# Designing a nanobody against a DUF5615 domain

The target, a DUF5615 domain-containing protein from Actinomycetota, poses a mixed chemical problem. Its site sets an exposed strand edge, whose backbone offers hydrogen bonds, beside helices bearing both charged and nonpolar side chains. A binder has to cover the nonpolar surface while supplying partners for the polar groups it shields from water.

Target sequence: MRLLLDEMLSRSIAEGLRRRGHDAIALTEDPSWVSLGDAEVLDLARTERRALVTNNVADFRALHLQATEPSAAGHFGIIFLSSRRRRRKSDTGPIIKALEEMLATHAQDDALANSEAWL

Starting nanobody: QVQLQESGGGLVQPGGSLRLSCAASGLSVRGNTMSWYRQAPGKERELVATTEADPPRIQYADSVKGRFTISRDNAKNTVSLQMNSLKPEDTAVYYCNLEHRFTSYSVFYWGQGTQVTVSS

All structures and binding outcomes here are computed rather than measured. Numbering runs sequentially along each chain and follows no antibody scheme.

Initially, the binder's CDR3 loop pairs with the strand edge, joining the backbones of Ser106 and Phe108 to target Trp118 and Glu116. Binder Phe102, Ser104 and Tyr105 meet the neighbouring helix and the loop after it, while framework Arg45 and Trp110 reach target Leu65 and His64. Each mutant is made from and compared with the reference, the best design so far.

## 1. Position 105

Changing tyrosine 105 to tryptophan makes predicted binding much weaker. The tyrosine lies against target Met102, His106 and Leu119 and hydrogen-bonds to the histidine. The mutant cannot be placed reliably, perhaps because the larger indole does not fit this space.

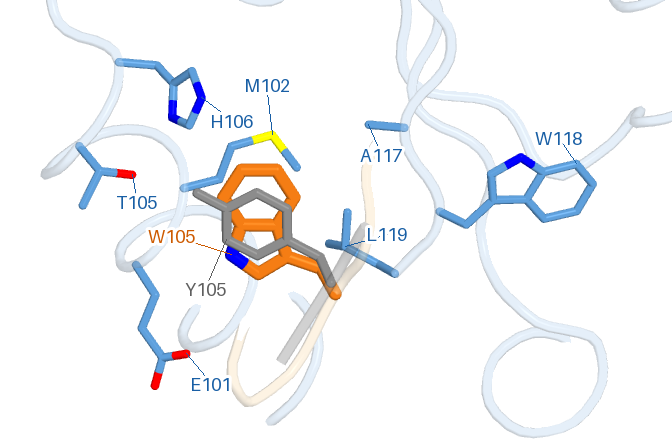
Tyrosine 105 to tryptophan near target Met102, His106 and Leu119, with the old side chain gray, the new one orange and target residues blue. In every panel, a dashed line is a polar contact in that particular model; the discussion ignores those that don't recur across predictions.

## 2. Position 102

With phenylalanine 102 to tyrosine, predicted affinity is higher, and this mutant becomes the reference. Both rings rest on target Thr105 and His106. Nearby, binder Thr103 and the Ser104 backbone gain hydrogen bonds to target Glu101, so the added hydroxyl may help indirectly by settling the loop.

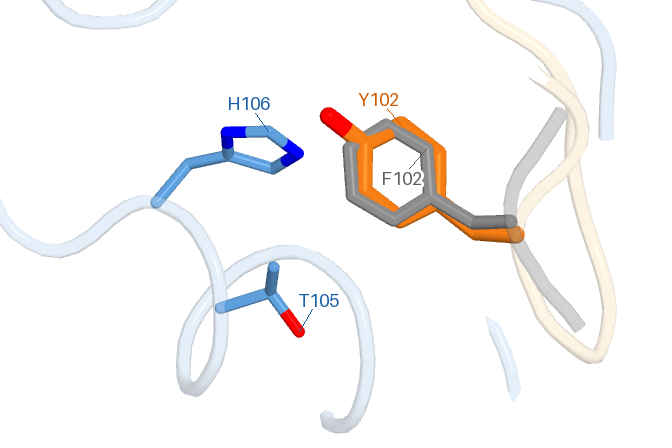
Phenylalanine 102 to tyrosine beside target Thr105 and His106.

## 3. Positions 102, 105 and 106

Combining tyrosine 102 to phenylalanine, tyrosine 105 to methionine and serine 106 to arginine leaves predicted affinity about the same, and the reference stands. Methionine still meets target Glu101, Met102 and Leu119 but loses His106, while arginine preserves the backbone pairing with target Trp118. Gains and losses may be cancelling.

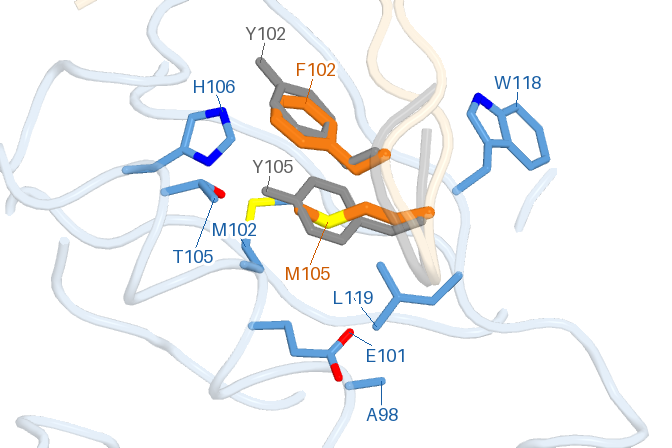
Tyrosine 105 to methionine and tyrosine 102 to phenylalanine, with target Met102, Thr105 and His106.

## 4. Positions 104, 107 and 109

Serine 104 to leucine, valine 107 to aspartate and tyrosine 109 to leucine together give much lower predicted affinity. No dependable binding geometry emerges. In the reference, the serine bonds to target Glu101 and the valine touches target Leu112. A carboxylate beside that nonpolar residue could be costly, although no replacement is isolated.

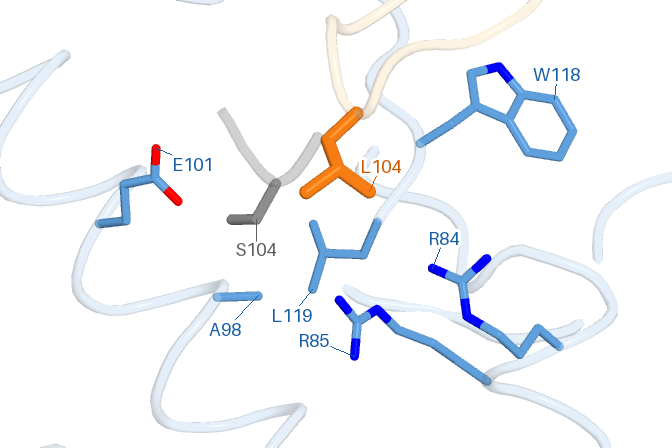
Serine 104 to leucine, overlaid on the reference pose near target Ala98 and Glu101.

## 5. Position 104

Predicted binding is weaker for serine 104 to tyrosine. The ring spreads over target Lys97, Ala98 and Glu101, but this position's side-chain and backbone hydrogen bonds to Glu101 disappear. The aromatic contact apparently does not make up for them.

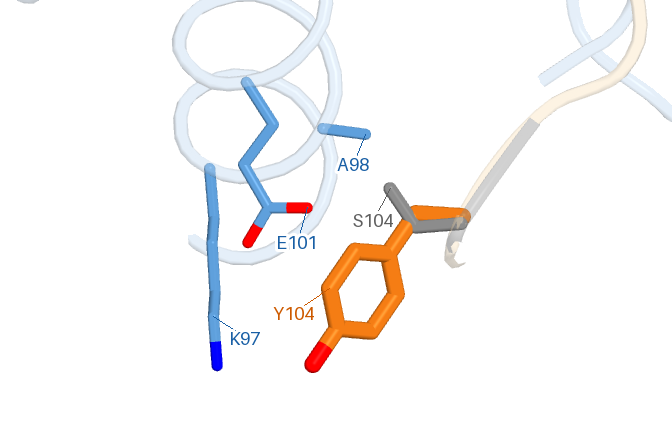
Serine 104 to tyrosine beside target Lys97, Ala98 and Glu101.

## 6. Positions 105 and 106

Pairing tyrosine 105 to leucine with serine 106 to glycine lowers predicted affinity. Leucine retains nonpolar contact with target Met102 and Leu119 but gives up His106. Glycine still pairs with target Trp118, though it may loosen the strand. Either replacement could be responsible.

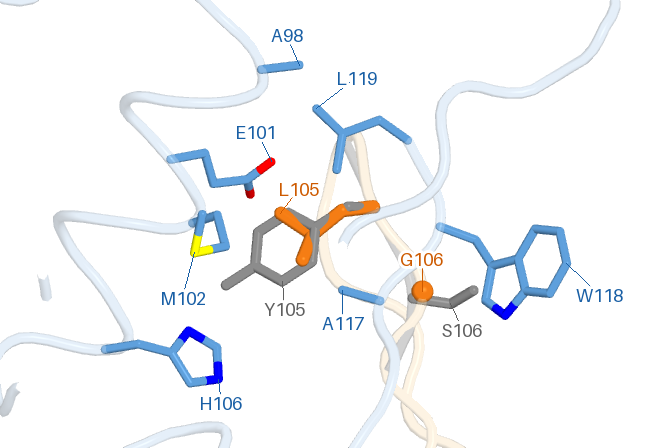
Tyrosine 105 to leucine and serine 106 to glycine, with target Met102, His106, Trp118 and Leu119.

## 7. Position 108

Phenylalanine 108 to serine makes predicted binding stronger and is carried forward. The backbone bond to target Glu116 survives, while the ring's contact with target Trp118 is lost. These contacts do not explain the gain, but they suggest that the backbone matters more here than the ring.

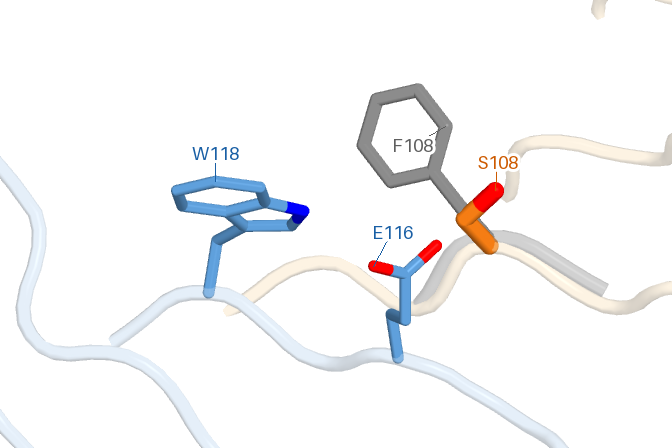
Phenylalanine 108 to serine beside target Glu116 and Trp118.

## 8. Position 105

For tyrosine 105 to isoleucine, predicted affinity is much lower. Isoleucine reaches target Ala98 and keeps Glu101, Met102 and Leu119, but neither touches nor bonds to His106. Binder Val107 also leaves target Leu112. In this background, new framework hydrogen bonds to target Thr68 and Asp110 seem unable to compensate.

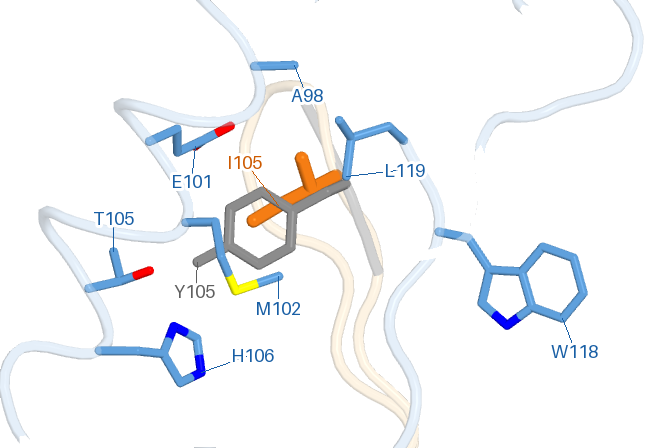
Tyrosine 105 to isoleucine among target Ala98, Met102, His106 and Leu119.

## 9. Position 102

Reverting tyrosine 102 to phenylalanine weakens predicted binding. Either ring lies against target Thr105 and His106, so the contacts leave the difference unexplained. The preference for tyrosine nevertheless agrees with mutant 2.

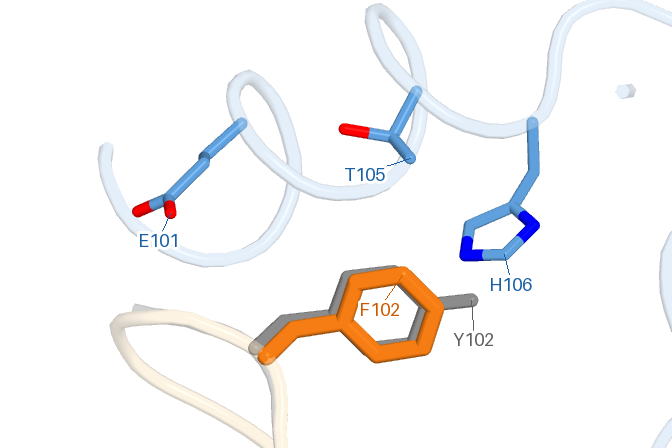
Tyrosine 102 to phenylalanine near target Glu101, Thr105 and His106.

## 10. Positions 102 and 106

Tyrosine 102 to isoleucine with serine 106 to alanine yields much weaker predicted binding. Isoleucine fails to hold target Thr105 and His106, and binder Thr103 loses its bonds to target Glu101. Alanine maintains the strand pairing, which makes the missing ring the likelier cause.

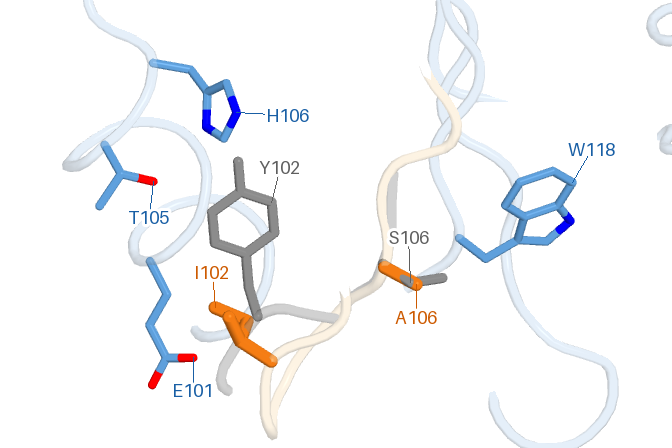
Serine 106 to alanine and tyrosine 102 to isoleucine, with target Thr105, His106 and Trp118.

## 11. Position 106

On its own, serine 106 to glycine lowers predicted affinity. The backbone bond to target Trp118 remains, so no lost contact accounts for the result. Glycine's flexibility may make an ordered strand more costly to form.

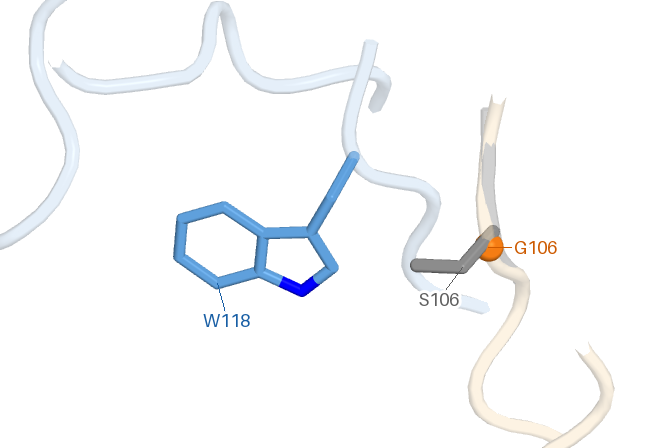
Serine 106 to glycine opposite target Trp118.

## 12. Position 104

Serine 104 to tyrosine, now in a binder carrying Ser108, again gives weaker predicted binding. The ring covers target Lys97, Ala98 and Glu101, and this time the backbone bond to Glu101 persists. That points to the lost serine hydroxyl bond or an awkward fit of the rigid ring.

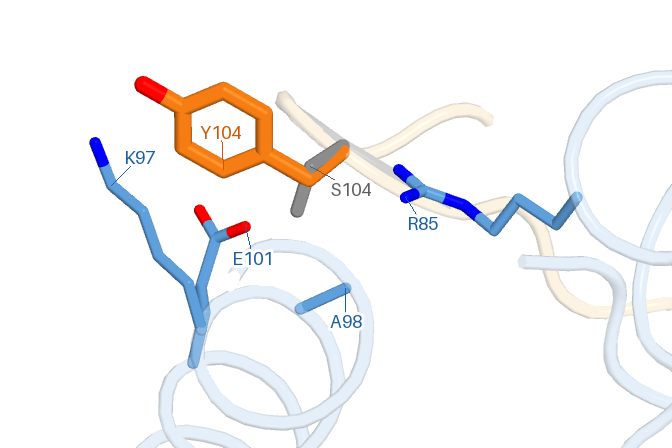
Serine 104 to tyrosine with target Arg85, Lys97, Ala98 and Glu101.

## 13. Positions 103, 106 and 107

With threonine 103 to tyrosine, serine 106 to aspartate and valine 107 to asparagine, predicted affinity is far lower. The mutant's placement is uncertain. It removes a hydroxyl that bonds to target Glu101, makes the partner of target Leu112 polar and puts a poor strand former opposite target Trp118. Any of these could contribute.

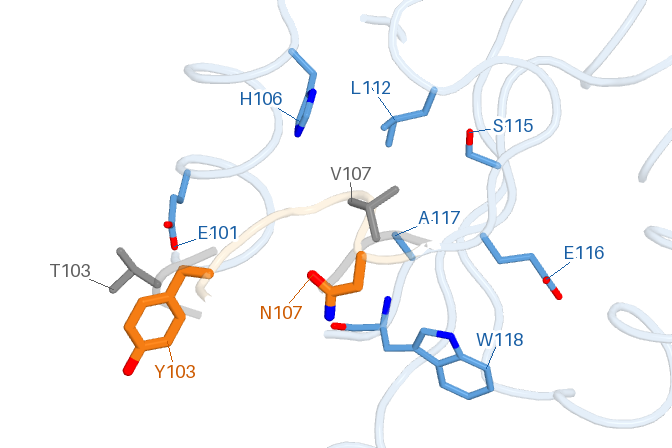
Threonine 103 to tyrosine and valine 107 to asparagine, overlaid on the reference pose near target Glu101 and Leu112.

## 14. Positions 106 and 109

Serine 106 to valine plus tyrosine 109 to threonine makes predicted binding weaker. Valine keeps the strand pairing, while threonine trades the ring's contact with target Leu112 for a hydrogen bond to target Ser115. Bonds from binder Gln1 to target Asp110, and some from the loop to target Glu101, also vanish, suggesting a wider disturbance.

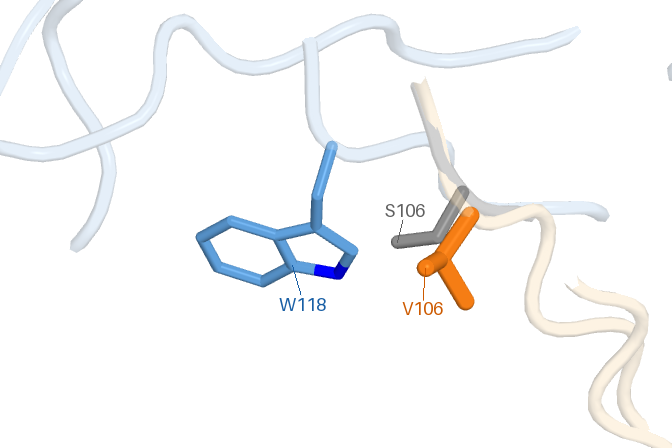
Serine 106 to valine opposite target Trp118.

## 15. Positions 104 and 106

Serine 104 to leucine with serine 106 to arginine gives higher predicted affinity, and both enter the reference. Leucine lies along target Lys97, Ala98 and Glu101, keeping the backbone bond to Glu101. Arginine adds side-chain contact with target Trp118 to its backbone pairing.

Leucine suits the aliphatic parts of that helix, and arginine often lies favorably against an indole. Together they seem to outweigh the bonds to target Glu101 lost from the binder's Ser104 hydroxyl and Thr103 backbone, though neither can be credited alone.

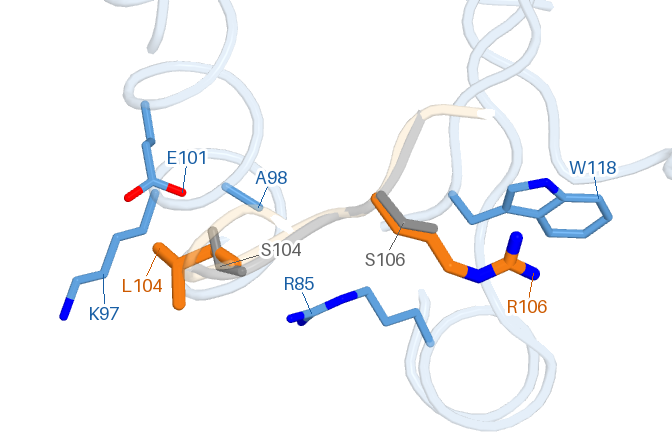
Serine 104 to leucine and serine 106 to arginine, with target Lys97, Ala98, Glu101 and Trp118.

## 16. Position 102

As a single replacement, tyrosine 102 to isoleucine makes predicted binding much weaker. Isoleucine leaves target Thr105 and His106 and only grazes Glu101, while binder Tyr105 loses its bond to that histidine. A flat ring appears to provide reach and support that this branched side chain cannot.

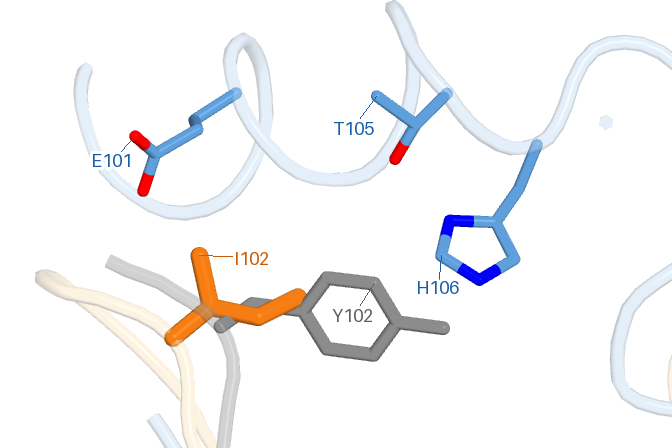
Tyrosine 102 to isoleucine near target Glu101, Thr105 and His106.

## 17. Position 109

Tyrosine 109 to leucine lowers predicted affinity sharply. Where the ring rests on target Leu112, leucine merely brushes Leu112 and Ser115, and binder Gln1 loses its hold on target Asp110. Nonpolar character alone seems insufficient, and the ring's length or shape may matter.

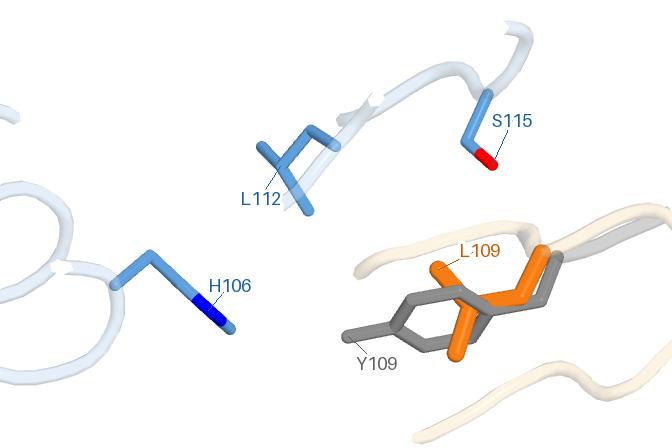
Tyrosine 109 to leucine near target His106, Leu112 and Ser115.

## 18. Position 107

Valine 107 to arginine results in much weaker predicted binding. Arginine keeps contact with target Leu112, adds His106 and Ala117, and hydrogen-bonds to His106 and the Ala111 backbone. However, binder Tyr109 and Gln1 lose target Leu112 and Asp110, respectively. Crowding or partial burial of the charge may cost more than the new contacts return.

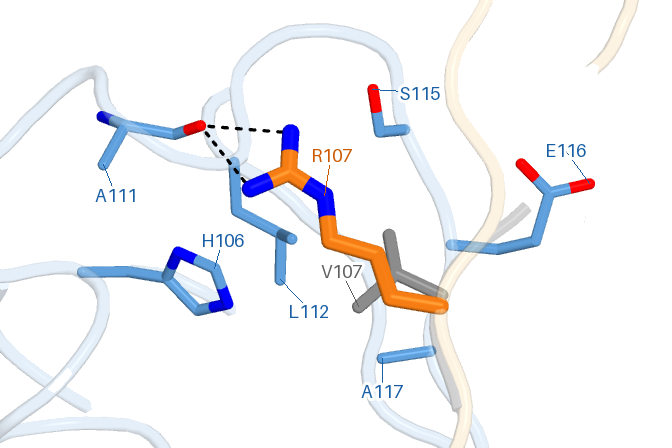
Valine 107 to arginine among target His106, Ala111, Leu112 and Ala117.

## 19. Positions 30, 34 and 105

Arginine 30 to glutamate, methionine 34 to valine and tyrosine 105 to isoleucine together make predicted binding stronger, and all are kept. Positions 30 and 34, in CDR1, make no lasting target contact before or after. Isoleucine gives up target His106, keeps Met102 and Leu119, and gains Ala98 and a backbone bond to Glu101. Binder Gln1 and Arg45 add bonds to target Asp110 and Thr68.

The same isoleucine fares poorly in mutant 8 despite similar contacts. The binder's Leu104 and Arg106, or the CDR1 replacements, may alter how the loop accommodates it, but their effects cannot be separated.

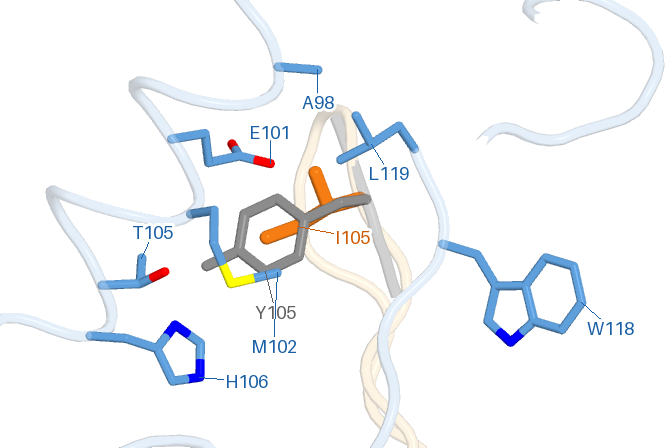
Tyrosine 105 to isoleucine with target Ala98, Glu101, Met102, His106 and Leu119.

## The resulting design

Mutant 19 is the best overall, with a confidently modelled interface and much higher predicted affinity than the starting nanobody.

Final sequence: QVQLQESGGGLVQPGGSLRLSCAASGLSVEGNTVSWYRQAPGKERELVATTEADPPRIQYADSVKGRFTISRDNAKNTVSLQMNSLKPEDTAVYYCNLEHRYTLIRVSYWGQGTQVTVSS

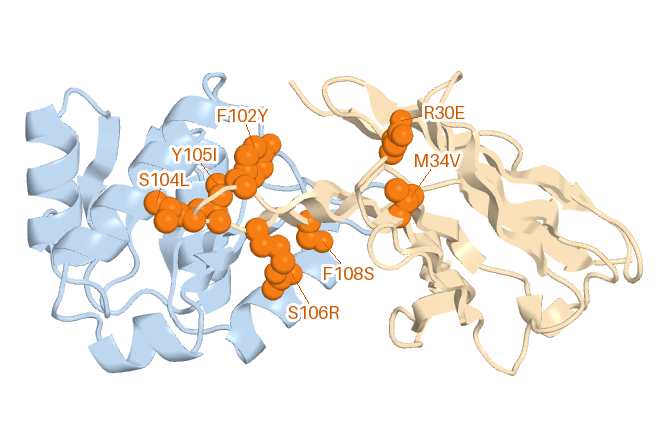
The whole final complex, with the target pale blue, the binder pale orange and side chains that differ from the start as orange spheres.

## What this target wants

The predictions favor a CDR3 that pairs its backbone at positions 106 and 108 with target Trp118 and Glu116. Serine is preferred to phenylalanine at 108, and arginine at 106 does well together with leucine at 104. Along the helix, they favor binder Tyr102 against target Thr105 and His106, with binder Thr103 and the loop backbone bonding to target Glu101.

Binder position 105 calls for nonpolar bulk against target Met102 and Leu119: tyrosine serves in the earlier references, while isoleucine is supported only in the final combination. Valine at 107 and tyrosine at 109 are worth keeping, and end up against target Ala117 and His106, respectively. Framework Gln1, Arg45 and Trp110 complete the interface.

In the binder, the predictions disfavor isoleucine at 102, tyrosine at 104, tryptophan at 105, glycine at 106, charge at 107 and loss of the ring at 109. They tend to favor side chains that fit alongside their neighbours over those that simply add contacts.